Target, TNF receptor superfamily member 11b: LNNTTCCQTLVILYEASLSWAFQQQAEQPTYQHRDPATSAFLTCNQCPPGTAVKRHCTADMPTECQPCPDRHFAENWHWGEKCQYCTSVCKERQLVKQQCNSTHDQLCECAPGFHLVIEFCIAHKACSPGYGVVFSPSPALCFLAVRGYQGF

Starting antibody Fv: VH: QVQLVESGGGSVQPGRSLRLSCEASGFTFSKGYMHWVRQPPGKGLEWVSSINPDGSYTAYADSVKGRFTISRDNARNSLYLQMNSLRLEDTAFYYCAKEKQLEGNQPGPFDYWGQGTLVTVSS VL: QSVLTQPPSASGTPGQRVTISCSGSSSNIGLDLVYWYQQLPGTAPKLLIYRVNKRASGVPDRFSGSRSGTSASLAISGLRSEDEADYYCAAYDTSLDGHLVFGTGTKVTVL

The two are predicted to dock like this:
């Protein structure tokens, strides 16, 4: 009945959902590590995305993590001592959407005039005279051009 | 326009040290990845070491880890290679190389090389 | 550790086409970060081809590159006497923390 109350409820639910997602991500996943000094198995915390193990945990000290080096990333919690090297290369019909950073490899998107079909960027169809392109997340379609508007 | 000039090569006995320098000009040195590549006389190219723009990341070939140290001085446009505990197999021409800066900080080719400086390790 | 394998030599007469192969693995050649260098006698290497098939500035179009799976190829069409040099492929290798790996080199002789 009250539009203001409805919108506030949706915002609260959205914020609670984001908080729950961050809380789930902040939970400390673990791994089993054999302490080289004692031979005992320890339950160690994993390193968060964007970091790697600098020193495995001991009975007295938690796992120590260090940032991924330049041009390296880790997308997930893990317990490796190394991050993955960035190797993603945007192809001829693509542009860089986001640069490689510590949490993900380089992301690419289709250049203007192209759209994604499966894993390839395909040129928009040329429209017949009097038709224009309609842009959407789907493949481009040709529609009758309206007065004062031309297809691309 | 881009110039890389190596120096500091010479003849030394095994177990000794040398420090190579590379003076750079014609580009923004502080924004570029820099590399050392070596070539034994009459043989192929071997990557030795790399350093990122601010010097926070360095990498070394297994054959030189623990003996060689790459560094840079961005205020002086200079790249260095400290070579300790030199061995006979370290005899080579040593090249300073600039990595081409590509969009998105992608790894690029080594597009400019110095003339090389000869290091000879012999008894 | 990782090595890109090239034939040690190749030869041709002026005007012929010479092809140089470069064999690697899915961790290097297969990643499209493939380069070719020319080294004239007594000089530093010069970049010819980057990212498999793109010519560096000032490189004639008779030089071309390609890749199939884990093998790359450099072709020199219309061979000229000034093409007599050593040629090296190179690629970044993810199994080596993203270090550039050079091929074994190919000496091209113009007969």
């Amino acid at each position: 009945l009250n539009n203001t109350t409805c919108c506030q409820t949706l915002v609260i639910l959205y914020e609670a959902s984001l908080s729950w997602a961050f809380q789930q991500q902040a939970e400390q996943p673990t791994y089993q590590h054999r302490d080289p000094a004692t031979s005992a198995f320890l339950t160690c915390n994993q390193c968060p995305p964007g970091t790697a193990v600098k020193r495995h945990c001991t009975a007295d000290m938690p796992t120590e993590c260090q940032p991924c080096p330049d041009r390296h990333f880790a997308e997930n919690w893990h317990w490796g001592e190394k991050c993955q090297y960035c190797t993603s290369v945007c192809k001829e019909r693509q542009l860089v959407k986001q640069q490689c950073n510590s949490t993900h490899d380089q992301l690419c998107e289709c250049a203007p005039g192209f759209h994604l079909v499966i894993e390839f960027c395909i040129a928009h169809k040329a429209c017949s005279p009097g038709y224009g392109v309609v842009f959407s997340p789907s493949p481009a379609l040709c529609f009758l051009a309206v007065r004062g508007y031309q297809g691309f | 326009q881009v110039q890389l000039v190596e120096s500091g090569g010479g003849s030394v006995q095994p177990g000794r040290s040398l420090r190579l320098s590379c003076e750079a000009s014609g580009f923004t040195f502080s924004k570029g990845y820099m590399h050392w590549v070596r070539q034994p006389p009459g043989k192929g190219l071997e990557w030795v070491s790399s350093i990122n723009p601010d010097g926070s990341y360095t990498a070394y070939a297994d054959s030189v880890k623990g003996r060689f140290t790459i560094s840079r001085d961005n205020a002086r446009n200079s790249l260095y290679l400290q070579m300790n505990s030199l061995r006979l197999e370290d005899t080579a021409f040593y090249y300073c190389a600039k990595e081409k800066q590509l969009e998105g900080n992608q790894p690029g080719p080594f597009d400019y090389w110095g003339q090389g400086t000869l290091v000879t390790v012999s008894s | 550790q990782s090595v890109l394998t090239q034939p040690p030599s190749a030869s041709g007469t002026p005007g012929q086409r010479v092809t140089i192969s470069c064999s690697g693995s899915s961790s290097n050649i297969g990643l499209d970060l493939v380069y070719w260098y020319q080294q004239l006698p007594g000089t530093a290497p010069k970049l010819l081809i980057y990212r498999v098939n793109k010519r560096a500035s000032g490189v004639p179009d008779r030089f071309s590159g390609s890749r199939s799976g884990t093998s790359a190829s450099l072709a020199i069409s219309g061979l000229r006497s000034e093409d007599e040099a050593d040629y090296y492929c190179a690629a970044y290798d993810t199994s080596l923390d993203g270090h550039l790996v050079f091929g074994t080199g190919t000496k091209v002789t113009v007969l």

The site considered here is mostly loops, covering target P69 to H72, K82 to E92, Q99 and Q106, with V96 on a strand. Residues are numbered sequentially along each chain, not by an antibody convention. All structures and changes in binding are predictions, not measurements. Each design is compared with the working design, the best so far, which is initially the starting Fv.

## Design 1: light 97

What follows from D to Y at light position 97, in CDR-L3?

Prediction: The edit is deleterious. Neither the starting Fv nor the variant settles reliably on the target, so no contact explains the difference.

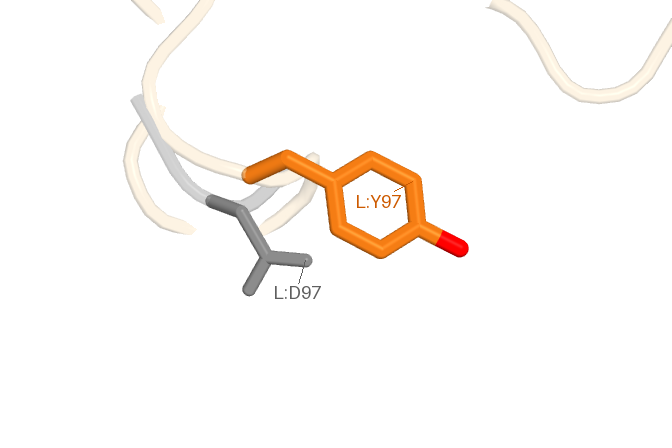
D to Y at light position 97, with no target residue near enough to draw; close-ups show old side chains in gray, new in orange and target residues in blue. These views use one predicted model apiece and draw its polar contacts as dashes; the discussion ignores those that don't recur across predictions.

## Design 2: heavy 104

How does G to A at heavy position 104, in CDR-H3, fare?

Prediction: The calculation disfavors it. Alanine adds a methyl group and restricts the backbone, but with the placement still uncertain, the cause is unclear.

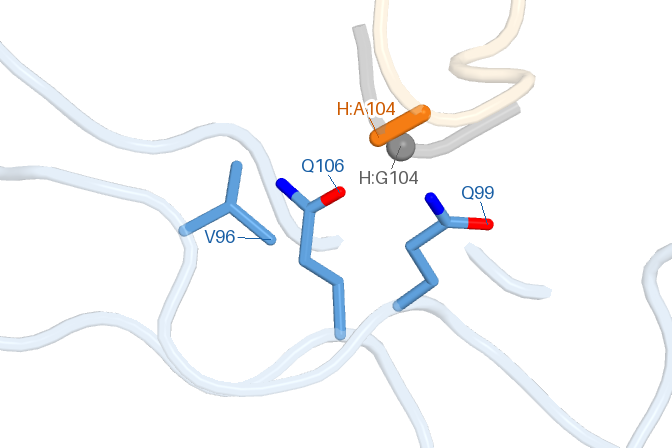
G to A at heavy position 104, with target V96, Q99 and Q106.

## Design 3: heavy 57 and 104, light 94

What happens with Y to T at heavy position 57 (CDR-H2), G to H at heavy position 104 and T to S at light position 94 (CDR-L3)?

Prediction: The combination is beneficial, and a well-defined complex appears. Heavy T57 rests against target P69 and hydrogen-bonds to the backbone of target D70. Heavy H104 lies against target V96 and Q99, hydrogen-bonding to the latter. Light S94 only grazes target Y85 and T87. No single edit can take the credit, and all three enter the working design.

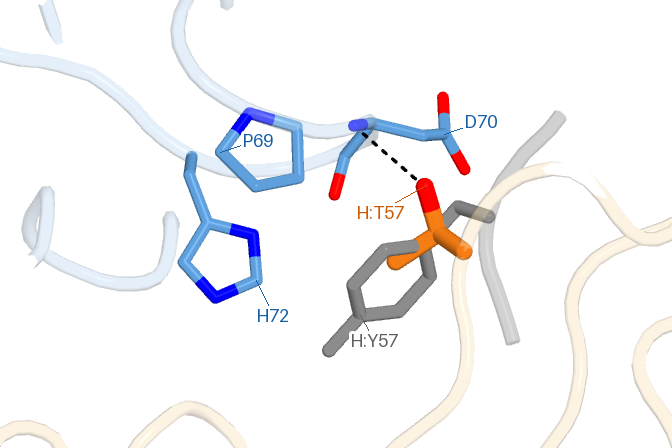
Y to T at heavy position 57, with target P69, D70 and H72.

## Design 4: heavy 104

What does H to T at heavy position 104 do?

Prediction: Affinity is expected to decrease, and the complex loses its reliable placement. Threonine can hydrogen-bond, but probably lacks the reach and flat surface that histidine offers target V96 and Q99.

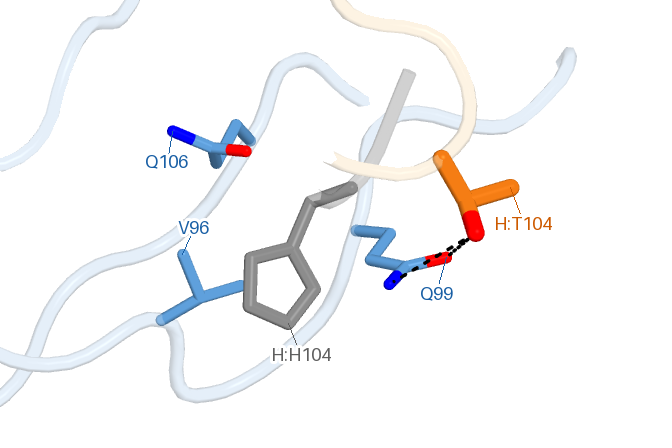
H to T at heavy position 104, with target V96, Q99 and Q106.

## Design 5: heavy 33

What is the effect of Y to I at heavy position 33, in CDR-H1?

Prediction: It is strongly deleterious. Heavy Y33 hydrogen-bonds to target D70 and lies against both D70 and R71, whereas the variant has no dependable placement. Isoleucine has neither hydroxyl nor ring, and this charged patch probably needs one or both.

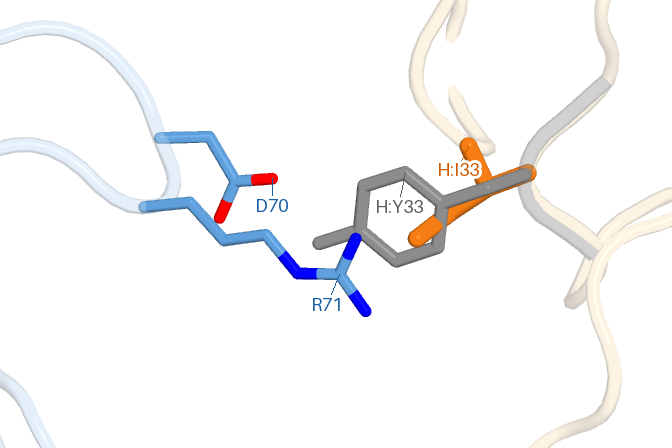
Y to I at heavy position 33, overlaid on the earlier pose with target D70 and R71.

## Design 6: light 92

How does Y to V at light position 92, in CDR-L3, compare?

Prediction: The calculation favors it, and light V92 is carried forward. Both residues sit against target Y85, so the contacts do not explain the gain. A smaller side chain may fit more comfortably.

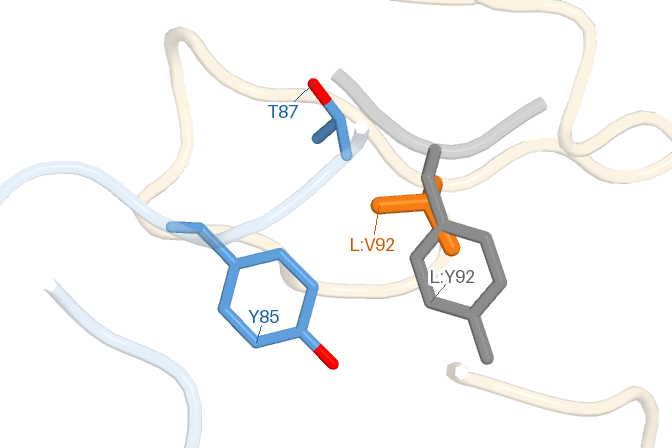
Y to V at light position 92, with target Y85 and T87.

## Design 7: heavy 57, light 97 and 98

What comes of T to L at heavy position 57, D to Y at light position 97 and G to K at light position 98 (CDR-L3)?

Prediction: Computed affinity decreases sharply, and the antibody docks differently. Heavy T57 loses its hydrogen bond to the target D70 backbone, light D97 its bond to target H72, and light G98 its faint contact with target Y85. Instead, heavy L57 meets target T38 and S39, while light Y97 and K98 skim target F41. Losing two polar anchors may drive the shift, but the edits cannot be separated.

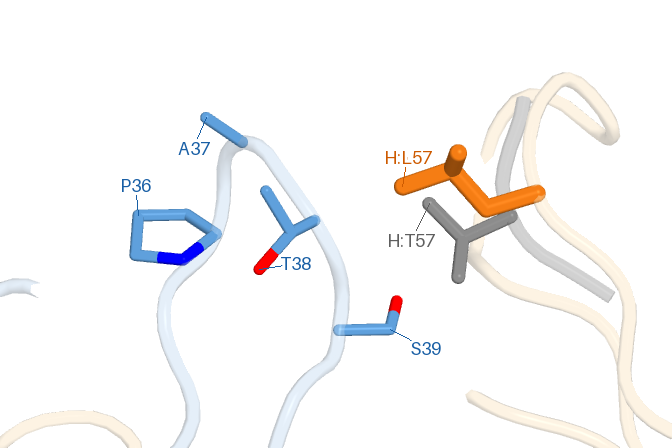
T to L at heavy position 57, with the old binder overlaid on the new pose beside target P36 to S39.

## Design 8: light 98

What about G to A at light position 98 alone?

Prediction: The edit is disfavored. Glycine brushes target Y85, while alanine makes no lasting contact. The hydrogen bond from heavy H104 to target Q99, which comes and goes between models, reappears without rescuing the design. The loop may need glycine's backbone freedom.

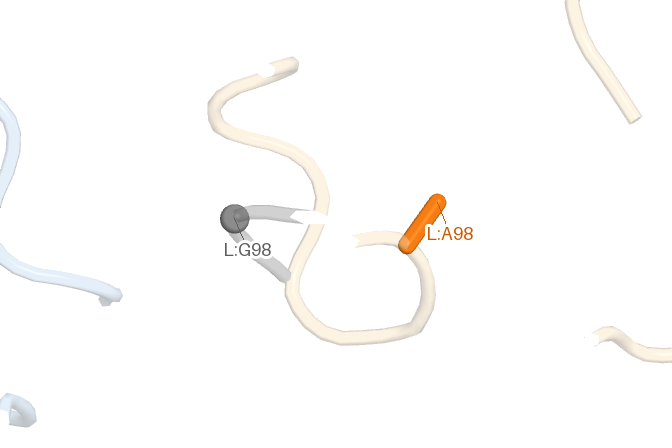
G to A at light position 98, with the old binder overlaid on the new pose and no target residue near enough to draw.

## Design 9: light 97

How does D to V at light position 97 turn out?

Prediction: It is highly deleterious. Light D97 hydrogen-bonds to target H72, and with valine the complex becomes uncertain. A short, branched, nonpolar side chain cannot replace that bond and may also distort the loop.

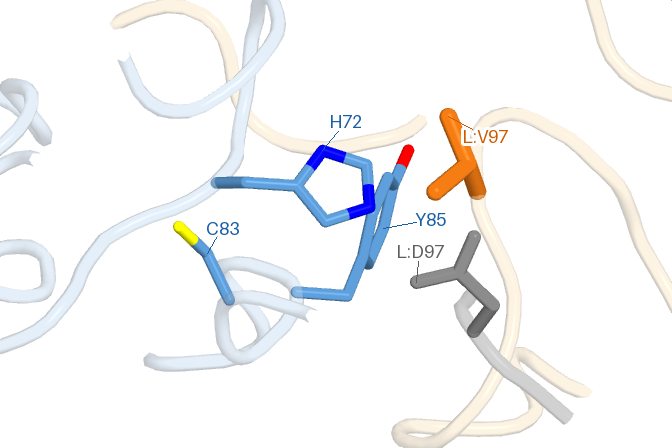
D to V at light position 97, overlaid on the earlier pose with target H72, C83 and Y85.

## Design 10: heavy 106

What results from Q to D at heavy position 106, in CDR-H3?

Prediction: Modelled affinity increases, and the working design takes heavy D106. Both residues hydrogen-bond through their backbone to target R71. Glutamine merely rests against target Q106, whereas aspartate hydrogen-bonds to it and also contacts target V89. The shorter carboxylate seems well placed to accept a bond from the target's amide. Heavy H104 also regains its bond to target Q99.

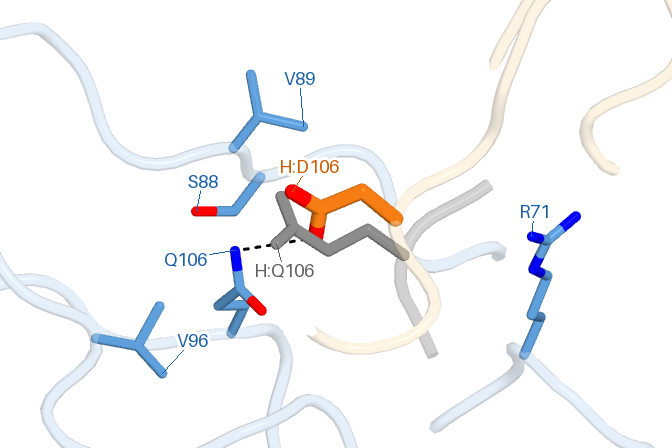
Q to D at heavy position 106, with target R71, V89 and Q106.

## Design 11: heavy 106

And D to T at heavy position 106?

Prediction: The calculation strongly disfavors it. The backbone bond to target R71 survives, but the contacts with target V89 and Q106 vanish. A small polar group is apparently not enough, so aspartate's shape or charge probably matters.

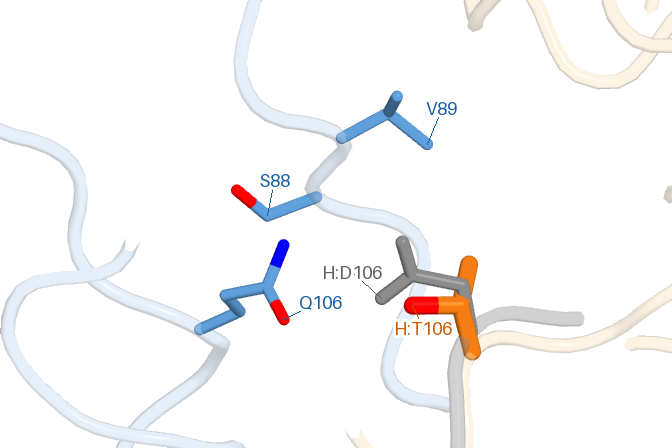
D to T at heavy position 106, with target S88, V89 and Q106.

## Design 12: heavy 110, light 97

What happens when F to L at heavy position 110 (CDR-H3) accompanies D to Y at light position 97?

Prediction: The pair is beneficial, and both edits are kept. Light Y97 still hydrogen-bonds to target H72, through backbone, and adds packing against target K82, whose long side chain suits an aromatic ring. Neither residue at heavy 110 touches the target steadily, so any effect there is probably indirect. Credit remains unassigned, especially as the same light edit is disfavored in the different settings of designs 1 and 7.

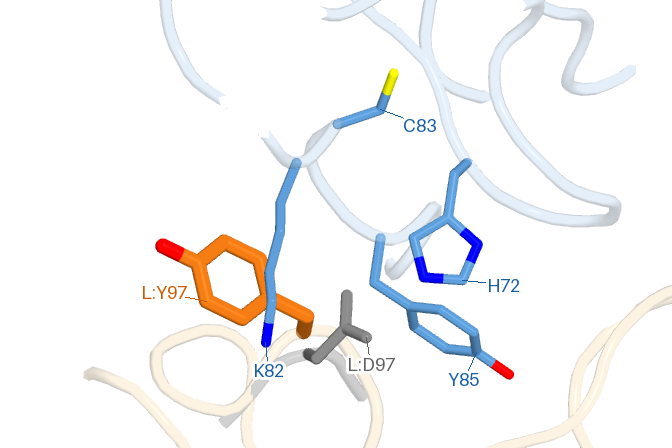
D to Y at light position 97, with target H72, K82, C83 and Y85.

## Design 13: heavy 52 and 106, light 51

What follows from N to F at heavy position 52 (CDR-H2), D to S at heavy position 106 and R to G at light position 51 (CDR-L2)?

Prediction: Together they are strongly deleterious. Heavy F52 lies against target D70 and R71 but lacks asparagine's hydrogen bond to D70. Heavy S106 keeps only the backbone bond to target R71. Light G51 gives up arginine's packing with target V89 and its bond to the target C90 backbone.

Heavy T57 and light Y97 also lose their hydrogen bonds. Heavy N105 gains one to target D70, which apparently cannot offset so many losses.

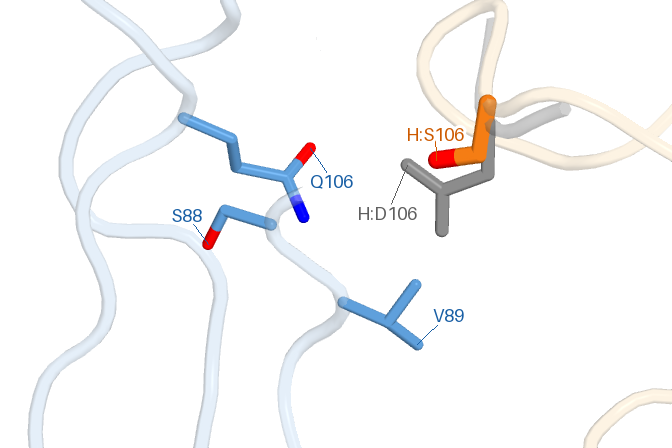
D to S at heavy position 106, with target S88, V89 and Q106.

## Design 14: light 92

What does V to H at light position 92 bring?

Prediction: The edit is about neutral, and valine stays. Histidine also sits against target Y85. Since both fare better than tyrosine, size may matter more here than polarity.

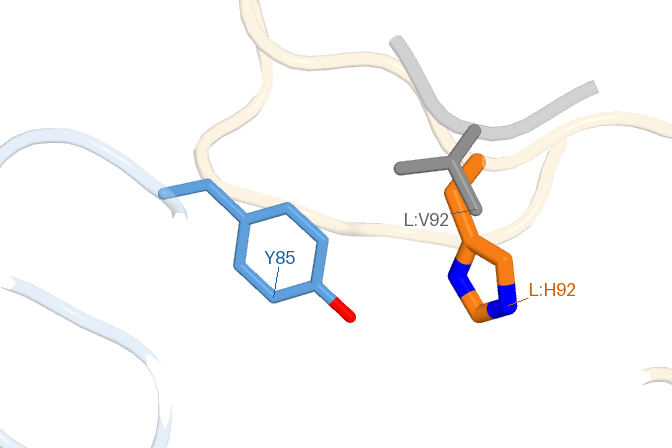
V to H at light position 92, with target Y85.

## Design 15: light 33

How does L to Q at light position 33, in CDR-L1, fare?

Prediction: Computed affinity decreases. Leucine nestles against target T87 and V89, while glutamine only grazes V89. These methyl-bearing residues probably prefer a nonpolar partner.

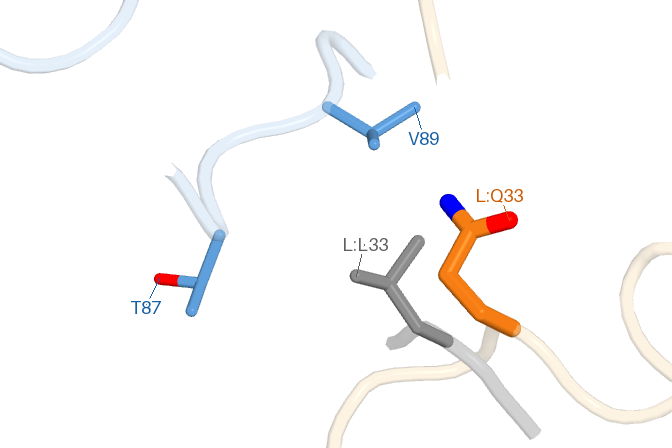
L to Q at light position 33, with target T87 and V89.

## Design 16: heavy 107, light 33 and 97

What comes of P to W at heavy position 107 (CDR-H3), L to W at light position 33 and Y to E at light position 97?

Prediction: The set is strongly disfavored, leaving no reliable placement. In the working design, heavy P107 fits against target R71 and Y85, light L33 against target T87 and V89, and light Y97 engages target H72 and K82. Two tryptophans may overcrowd the interface, though no edit can be blamed individually.

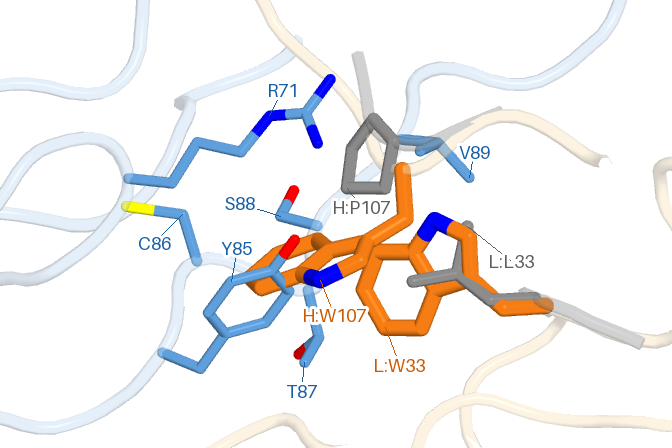
P to W at heavy position 107 and L to W at light position 33, overlaid on the earlier pose with target R71 and Y85 to V89.

## What the predictions favor

Design 12 is the overall best, with a confidently modelled interface and far higher predicted affinity than the start. It carries heavy T57, H104, D106 and L110 and light V92, S94 and Y97.

Final sequence: VH: QVQLVESGGGSVQPGRSLRLSCEASGFTFSKGYMHWVRQPPGKGLEWVSSINPDGSTTAYADSVKGRFTISRDNARNSLYLQMNSLRLEDTAFYYCAKEKQLEHNDPGPLDYWGQGTLVTVSS VL: QSVLTQPPSASGTPGQRVTISCSGSSSNIGLDLVYWYQQLPGTAPKLLIYRVNKRASGVPDRFSGSRSGTSASLAISGLRSEDEADYYCAAVDSSLYGHLVFGTGTKVTVL

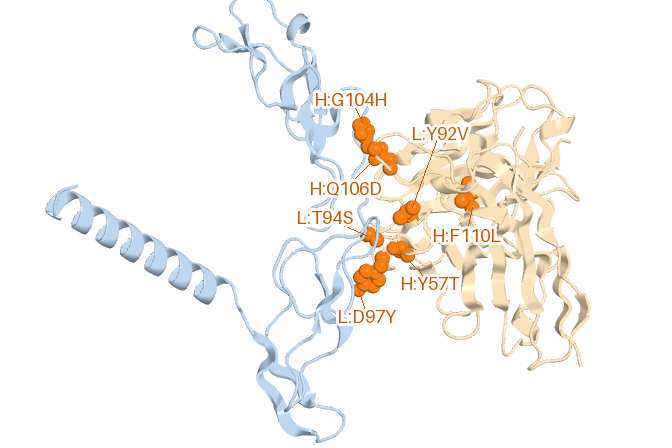
The final complex, with the target pale blue, the binder pale orange and side chains that differ from the start as orange spheres.

Around target D70 and R71, the predictions favor polar partners. Heavy Y33, N52 and T57 hydrogen-bond to D70, while R71 forms a salt bridge with heavy E99 and bonds to the backbone of heavy N105 and D106. Histidine at heavy 104 suits target V96 and Q99, and aspartate at heavy 106 suits target Q106.

Along target Y85 to V89, they favor moderately sized packing residues: heavy P107, light L31 and L33, and valine or histidine at light 92. Light R51 adds a bond to the target C90 backbone. Light 97 holds target H72 as aspartate or, alongside heavy L110, as tyrosine.

The calculations argue against isoleucine at heavy 33, threonine at heavy 104 or 106, glutamine at light 33, valine at light 97 and alanine at light 98. Less certainly, they discourage bulky additions near target Y85 to V89 and removing several hydrogen bonds at once.